Biochemist: What surface does this nanobody cover on its target, a bacterial DUF4442 domain-containing protein?

Target: MGADVAGGYMAMHKANQRGKSVSLAFKSVRGEFHKRPEAAVHFHCVEGEKIDRMLDETARTGERVNQEVHIIATCPTLHGDEPMAEFWLTLSLKIVK

Starting nanobody: QVQLVETGGGLVQAGGSLRLSCAASGSISRIIPIGWFRQAPGKEREFVATIFWSSGSTYYADSVKGRFTISRDNGKNMVYLQMHSLKPEDTAIYYCAALARDPDEPYYYYSYWGQGTQVTVSS

Predicted starting complex, target first:
């Protein structure tokens, strides 16, 4: 529950590291669930710095940026790096203030 | 610490093939995904493909799906990018990158990068 917002959480955290706030919307989401994680879940953006580039672009242009991001959830204490779930989120971000 | 060294870049004609290799050394037991990124002149670095070190799960950028294959040899600590049907648009410096578990980070990022290997696809 709530795992589909992991990309938004990453974007908010990355914006806070830059001393900025972000206007966030989810335009679409799909997910594939492989296994139920029964311990702490870790999220990875497999495209690496894509969210950082989105934030840099909106900060530079002042315009809203929309991109699909691919996020993998793992349960490292029980399952190592095996994917528990995958999400394809279309994030909509705009740096404010 | 993880060190990554790319080899296998070069000049190839459009439609050709090339295999890149990435040798990993150091604290490799902490690697979660390892993969390939590329940067063309005047463009931002973009994702190409990644493989999860232990599970072998693979992920690709849409622009390379069906043409590129990432694979690993955990016995030799190697990751490969097999590239087929190369296009001039694939011309870039290709970087191997690894995300390793770091107990001091609140979440995981690709923290280790190689120096890159040039791939040039002529038309």
């Amino acid at each position: 529950m709530g795992a589909d917002v992991a990309g938004g959480y990453m974007a908010m955290h990355k914006a806070n590291q830059r001393g900025k706030s972000v206007s966030l919307a989810f335009k679409s989401v799909r997910g594939e669930f492989h296994k139920r994680p029964e311990a702490a879940v870790h999220f990875h953006c497999v495209e690496g710095e894509k969210i950082d580039r989105m934030l840099d672009e909106t900060a530079r242009t002042g315009e809203r940026v929309n991109q699909e991001v691919h996020i993998i959830a793992t349960c490292p204490t029980l399952h190592g790096d095996e994917p528990m779930a995958e999400f394809w989120l279309t994030l909509s971000l705009k740096i404010v203030k | 610490q993880v060190q990554l060294v790319e080899t296998g870049g070069g000049l190839v004609q459009a439609g050709g093939s090339l295999r890149l290799s990435c040798a990993a050394s150091g604290s490799i037991s902490r690697i979660i995904p390892i993969g390939w990124f590329r940067q063309a002149p005047g463009k931002e670095r973009e994702f190409v493909a990644t493989i999860f070190w232990s599970s072998g799960s693979t992920y690709y950028a849409d622009s390379v799906k069906g043409r590129f294959t990432i694979s690993r040899d955990n016995g030799k600590n190697m990751v490969y990018l097999q590239m087929h049907s190369l296009k001039p648009e694939d011309t870039a410096i290709y970087y191997c990158a690894a995300l390793a578990r770091d107990p001091d980070e609140p979440y995981y990022y690709y923290s280790y990068w190689g120096q890159g290997t040039q791939v040039t696809v002529s038309s």

Structural biologist: It covers several strands, their adjoining loops and parts of the nearby helices. Its CDR2 loop lies across the target's Val46, Ile72 and Asp81, CDR3 runs past His42 and His44, and the framework meets Glu49 and Arg53. Numbering is sequential along each chain, not an antibody scheme. All structures and binding effects here are computed, not measured in a laboratory.

Biochemist: What does F52V in CDR2 do?

Structural biologist: It is predicted to bind more weakly than the start, which remains the current lead. The binder's Phe52 rests against the target's His44, Val46, Ile72 and Asp81. Valine is probably too short to span that patch, and the variant has no reliable placement.

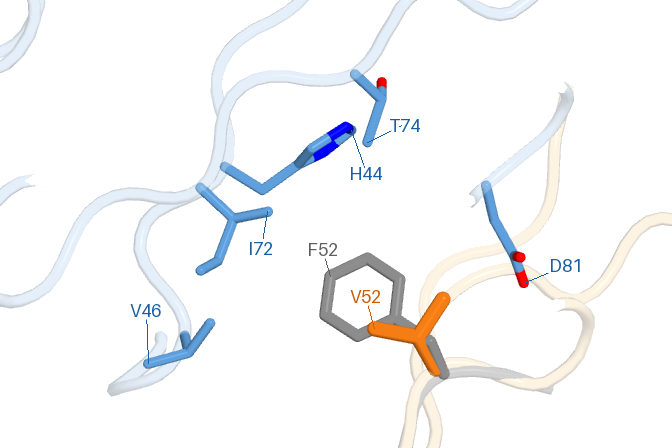
F52V near target His44, Val46, Ile72 and Asp81, with the old side chain gray, the new one orange and target residues blue. Throughout, dashed lines are the polar contacts of just the one model drawn; only those that persist from model to model count as bonds in the text.

Biochemist: How about P106I with Y108H, in CDR3?

Structural biologist: Computed binding goes up, making this the current lead. Pro106 has no stable contact, whereas Ile106 lies against the target's His42. His108 keeps tyrosine's hydrogen bond to His42 and its packing on His42 and His44. Both new residues form backbone hydrogen bonds with the target's Phe43, which may anchor the loop, though neither mutation can be credited alone.

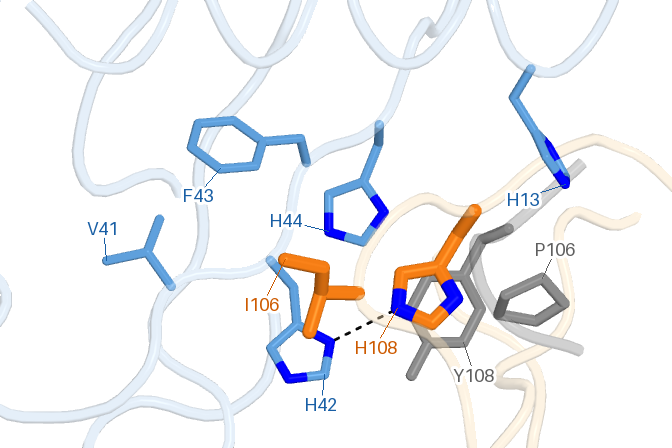
P106I and Y108H beside target His42, Phe43 and His44.

Biochemist: And L99V with Y110D, also in CDR3?

Structural biologist: That falls far behind in the prediction, with no dependable pose. In the lead, Leu99 only grazes the target's His44 and Cys45, while Tyr110 covers Val46 and Gly48 and hydrogen-bonds to the Val46 backbone. Aspartate removes the ring and puts negative charge near an acidic loop, a plausible but unseparated cause.

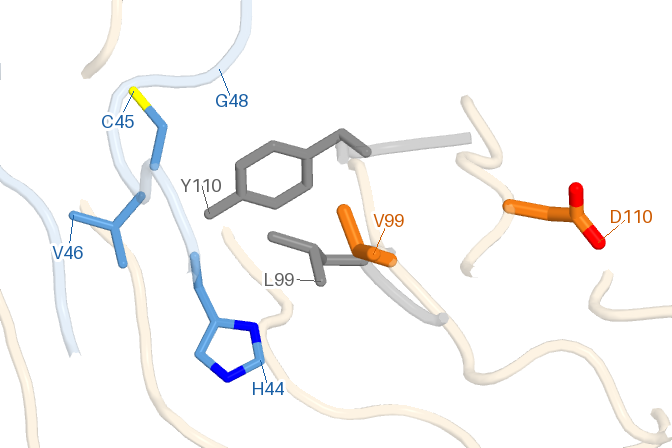
L99V and Y110D near target His44, Cys45, Val46 and Gly48.

Biochemist: What happens with L99N and E105D in that loop?

Structural biologist: The pair is predicted to bind more tightly and joins the current lead. Asn99 turns leucine's glancing contact into a hydrogen bond with the target's His44, which the binder's Phe52 now also packs against. Asp105, like the glutamate, merely brushes the target's His42. The amide seems to suit its polar neighbor, but the mutations are not tested apart.

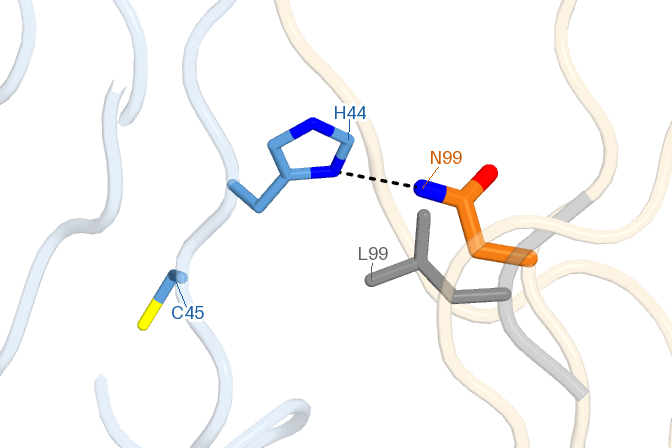
L99N beside target His44 and Cys45.

Biochemist: Suppose S55T in CDR2 accompanies Y110D?

Structural biologist: Computed binding drops sharply, and the complex becomes uncertain. The binder's Ser55 hydrogen-bonds to the target's Asp81 through both backbone and side chain, and nestles against Asp81 and Glu82. Threonine keeps a hydroxyl, but its methyl may crowd the turn. Losing the Tyr110 ring could equally be responsible.

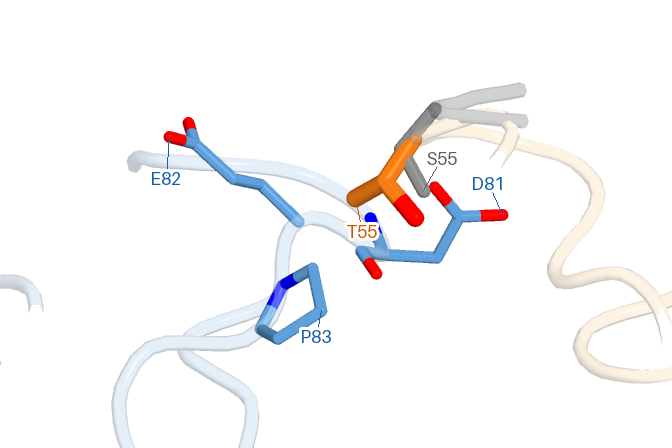
S55T beside target Asp81, Glu82 and Pro83.

Biochemist: What about S57R in CDR2 with Y107G in CDR3?

Structural biologist: This variant comes out behind in the prediction. Arg57 keeps serine's contact with the target's Pro83 and adds a salt bridge to Glu86. Glycine, however, gives up Tyr107's packing against the target's Ala6, Tyr9, Met10 and Phe43. The binder's Ile106 trades His42 and Phe43 for Tyr9, and His108 loses its hydrogen bond to His42. A loosened CDR3 probably outweighs the new charge pair.

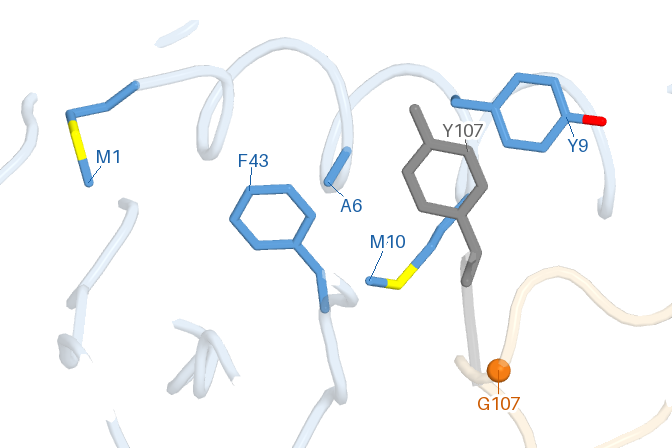
Y107G near target Ala6, Tyr9, Met10 and Phe43.

Biochemist: How does T50L in CDR2 fare alongside Y110D?

Structural biologist: It is predicted to bind much more weakly, and no trustworthy arrangement emerges. The binder's Thr50 and Tyr110 both touch the target's Val46. Leucine could be too bulky there, but Y110D recurs across large losses with different partners, making it the likelier suspect.

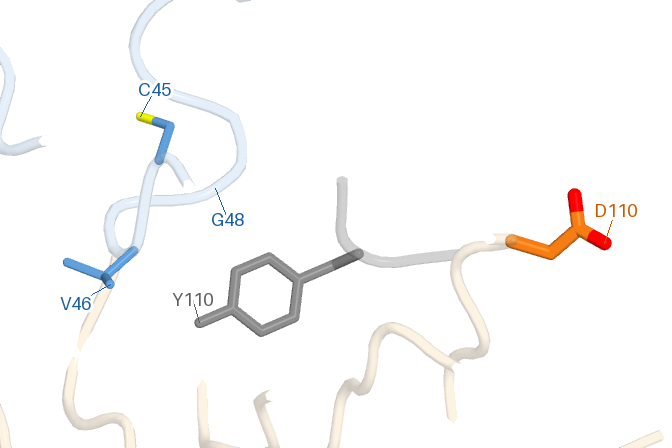
Y110D near target Cys45, Val46 and Gly48.

Biochemist: What if I106P and H108Y restore those two starting residues?

Structural biologist: Computed binding is essentially unchanged, and the current lead stays. Pro106 and Tyr108 retain the contacts with the target's His42 and His44 and the backbone bonds to Phe43, while tyrosine adds packing on Phe43. With Asn99 and Asp105 present, the loop apparently lies the same way with either pair.

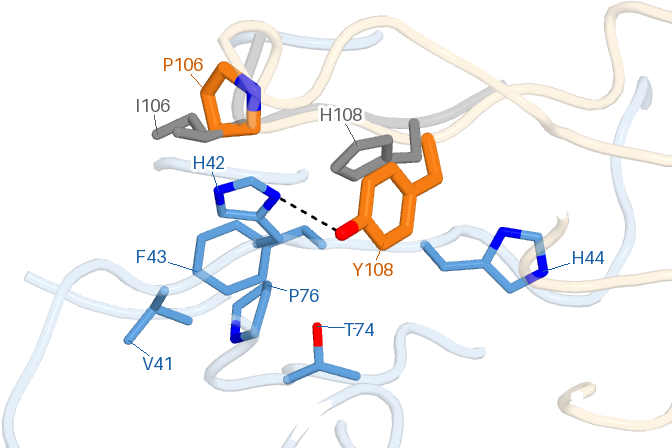
I106P and H108Y beside target His42, Phe43 and His44.

Biochemist: And S55D with Y110I?

Structural biologist: Computed binding goes down steeply, leaving no convincing pose. Aspartate replaces serine's hydroxyl with a negative charge facing the target's Asp81 and Glu82, where repulsion is likely. Isoleucine lacks the hydroxyl Tyr110 can offer the target's Val46 backbone. Either could matter.

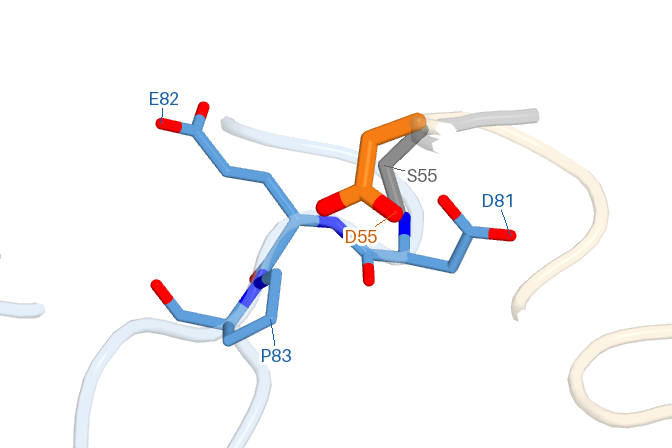
S55D beside target Asp81, Glu82 and Pro83.

Biochemist: What do S54P and S55T do together in CDR2?

Structural biologist: They come out far behind in the prediction, without a settled pose. The binder's Ser54 makes a backbone hydrogen bond to the target's Asp81. Proline has no amide hydrogen to donate and stiffens the turn, while threonine adds bulk next door, so together they may dismantle the grip on Asp81.

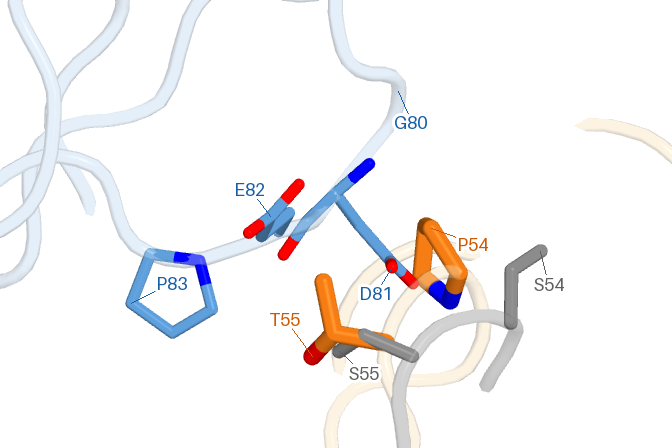
S54P and S55T near target Gly80, Asp81, Glu82 and Pro83.

Biochemist: How about S55A with Y107F?

Structural biologist: Predicted binding is much weaker, and the placement is unreliable. Each mutation removes just a hydroxyl. Serine's bonds to the target's Asp81, whereas Tyr107 contributes packing around the target's Met10 and Phe43 that phenylalanine should preserve. That points toward position 55, without proving it.

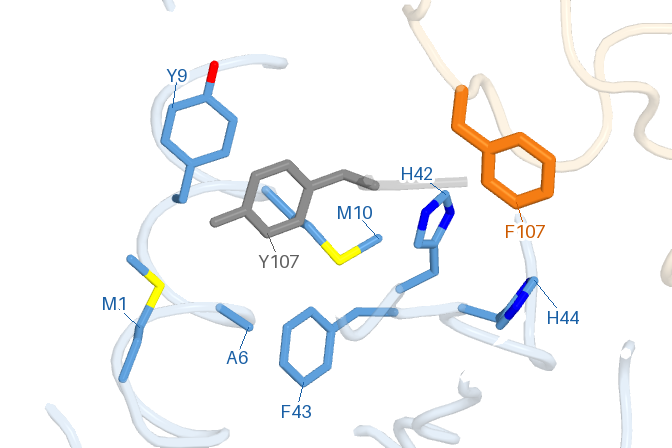
Y107F near target Ala6, Tyr9, Met10 and Phe43.

Biochemist: And S55R by itself?

Structural biologist: Computed binding falls a long way, with no credible pose. Arginine might seem a match for the target's Asp81 and Glu82, yet this mutation alone accounts for the loss. The site apparently needs serine's compact hydrogen-bonding geometry more than an opposite charge.

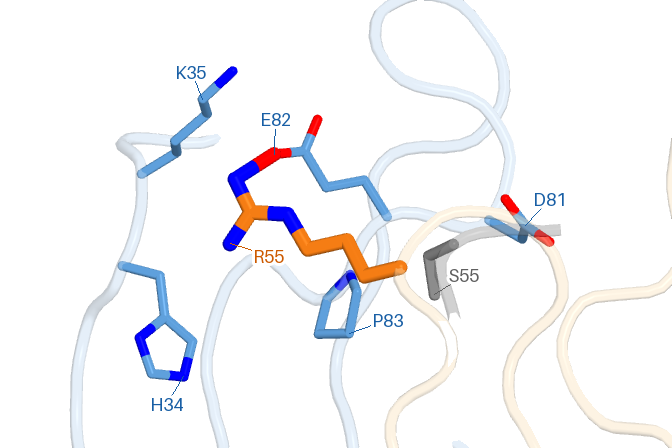
S55R near target Asp81, Glu82 and Pro83.

Biochemist: What about I32L in CDR1 with S55E?

Structural biologist: The variant is predicted to bind far more weakly, and its position is unresolved. Leucine reshapes the side chain that leans on the target's His44. Glutamate brings length and negative charge to serine's place beside Asp81, probably the harsher change.

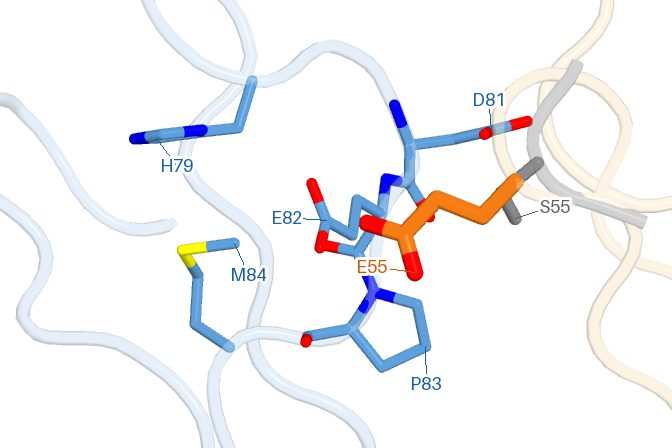
S55E near target Asp81, Glu82 and Pro83.

Biochemist: Where do F52H and Y59Q, both in CDR2, land?

Structural biologist: Far behind in the prediction, with no well-defined complex. The binder's Phe52 and Tyr59 share the target's Val46 and Ile72, and Tyr59 also reaches His70 and Glu86. Smaller, more polar side chains presumably cover those hydrophobic residues poorly.

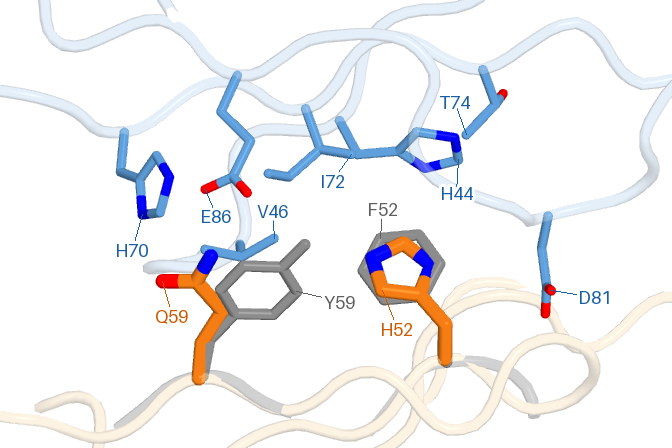
F52H and Y59Q near target His44, Val46, His70, Ile72 and Glu86.

Biochemist: What does S57V do alone?

Structural biologist: It comes out ahead in the prediction and enters the current lead. Valine touches the target's Pro83, as serine does, and its nonpolar surface probably suits that ring better. The binder's Tyr59 gains a hydrogen bond to the target's Glu86, while Tyr110 loses its bond to the Val46 backbone.

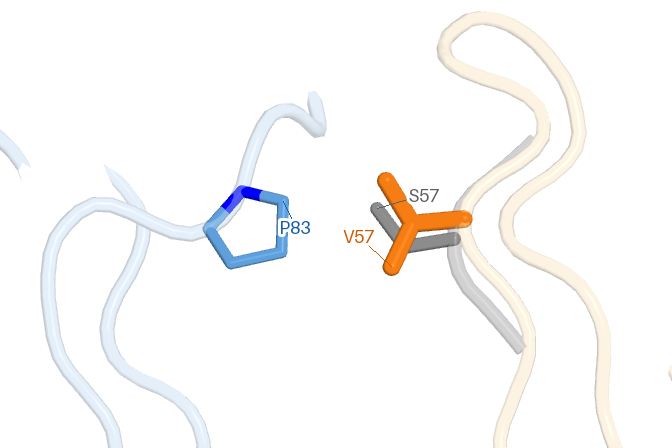
S57V beside target Pro83.

Biochemist: How do F52N and Y107T fare?

Structural biologist: Computed binding goes down heavily, and no firm pose remains. Two rings give way to short polar groups: Phe52 against the target's His44, Ile72 and Asp81, and Tyr107 between the helix and Phe43. Both patches are probably left underfilled.

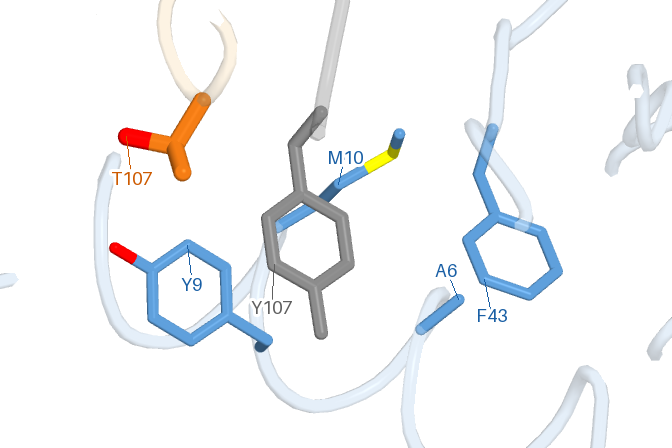
Y107T near target Ala6, Tyr9, Met10 and Phe43.

Biochemist: And N99Q with Y110Q?

Structural biologist: This pair is predicted to bind much more weakly, with a doubtful placement. In this lead, Asn99 only skims the target's His44, and Tyr110 simply rests on Gly48. Glutamine lengthens the first and removes the second's flat ring, but such sparse contacts don't fully explain the loss.

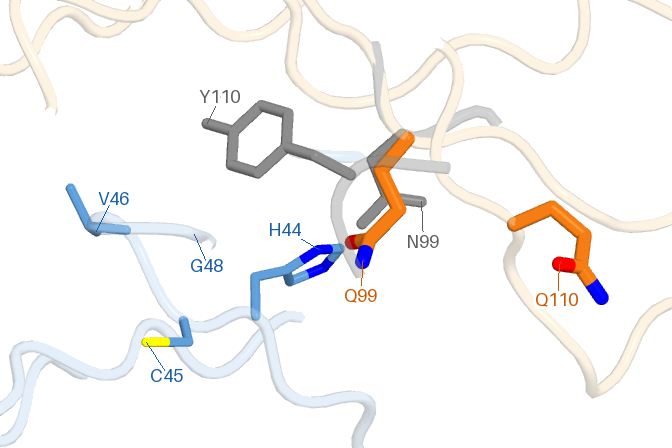
N99Q and Y110Q near target His44, Cys45, Val46 and Gly48.

Biochemist: What about I32Q with Y59H?

Structural biologist: The prediction puts it far behind, without a dependable structure. Glutamine makes Ile32's contact with the target's His44 polar. Histidine is shorter than Tyr59 and may neither reach the target's Glu86 nor cover Val46, His70 and Ile72 as well. Their shares are unknown.

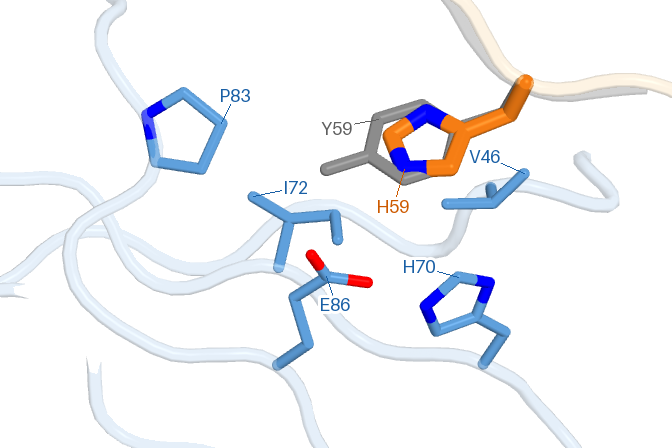
Y59H near target Val46, His70, Ile72 and Glu86.

Biochemist: And S55R with Y107N?

Structural biologist: Computed binding plunges, and the pose is uncertain. Arginine again displaces the serine bonded to the target's Asp81, and asparagine replaces the ring against Tyr9, Met10 and Phe43. Since S55R alone causes a large predicted loss in an earlier lead, this says little about Y107N.

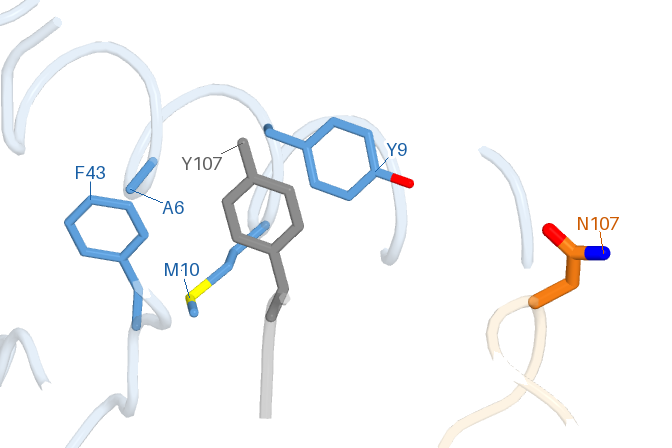
Y107N near target Ala6, Tyr9, Met10 and Phe43.

Biochemist: Which design is best overall?

Structural biologist: The one carrying S57V, L99N, E105D, P106I and Y108H. It is predicted to bind far more tightly than the start, although its modelled interface is only moderately certain.

Final nanobody: QVQLVETGGGLVQAGGSLRLSCAASGSISRIIPIGWFRQAPGKEREFVATIFWSSGVTYYADSVKGRFTISRDNGKNMVYLQMHSLKPEDTAIYYCAANARDPDDIYHYYSYWGQGTQVTVSS

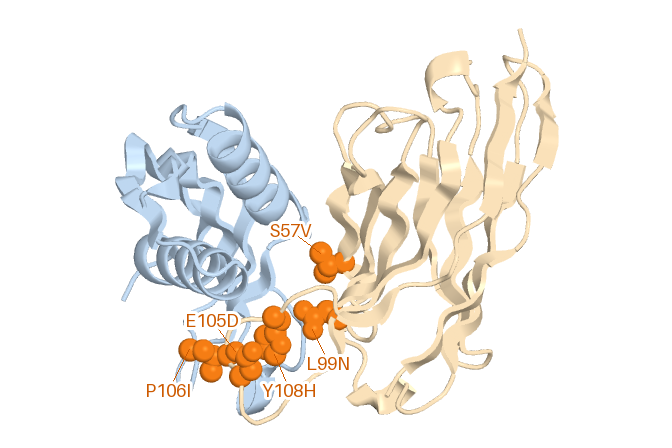
The final complex, with the target pale blue, the binder pale orange and side chains that differ from the start as orange spheres.

Biochemist: So what does this target want from a binder?

Structural biologist: The predictions favor a compact CDR2 turn, with the backbone at 53 to 55 and the Ser55 hydroxyl holding the target's Asp81. They favor aromatic rings at binder positions 52 and 59 over the patch around Ile72, and a small hydrophobic residue at 57 against Pro83.

In CDR3, they favor backbone bonds from 106 and 108 to the target's Phe43, with some freedom in those side chains, and possibly asparagine at 99 near His44. Tyr107 against the helix and Tyr110 over Gly48 look worth keeping, as does CDR1's Ile32, though none is mutated alone. The framework's Glu44 and Arg45 form salt bridges with the target's Arg53 and Glu49, but go untested.

The predictions disfavor replacing Ser55, even with an opposite charge, and shrinking the contacting rings at 52, 59, 107 and 110. Proline at 54 and negative charge facing the target's acidic loops also look risky, on evidence from paired mutations.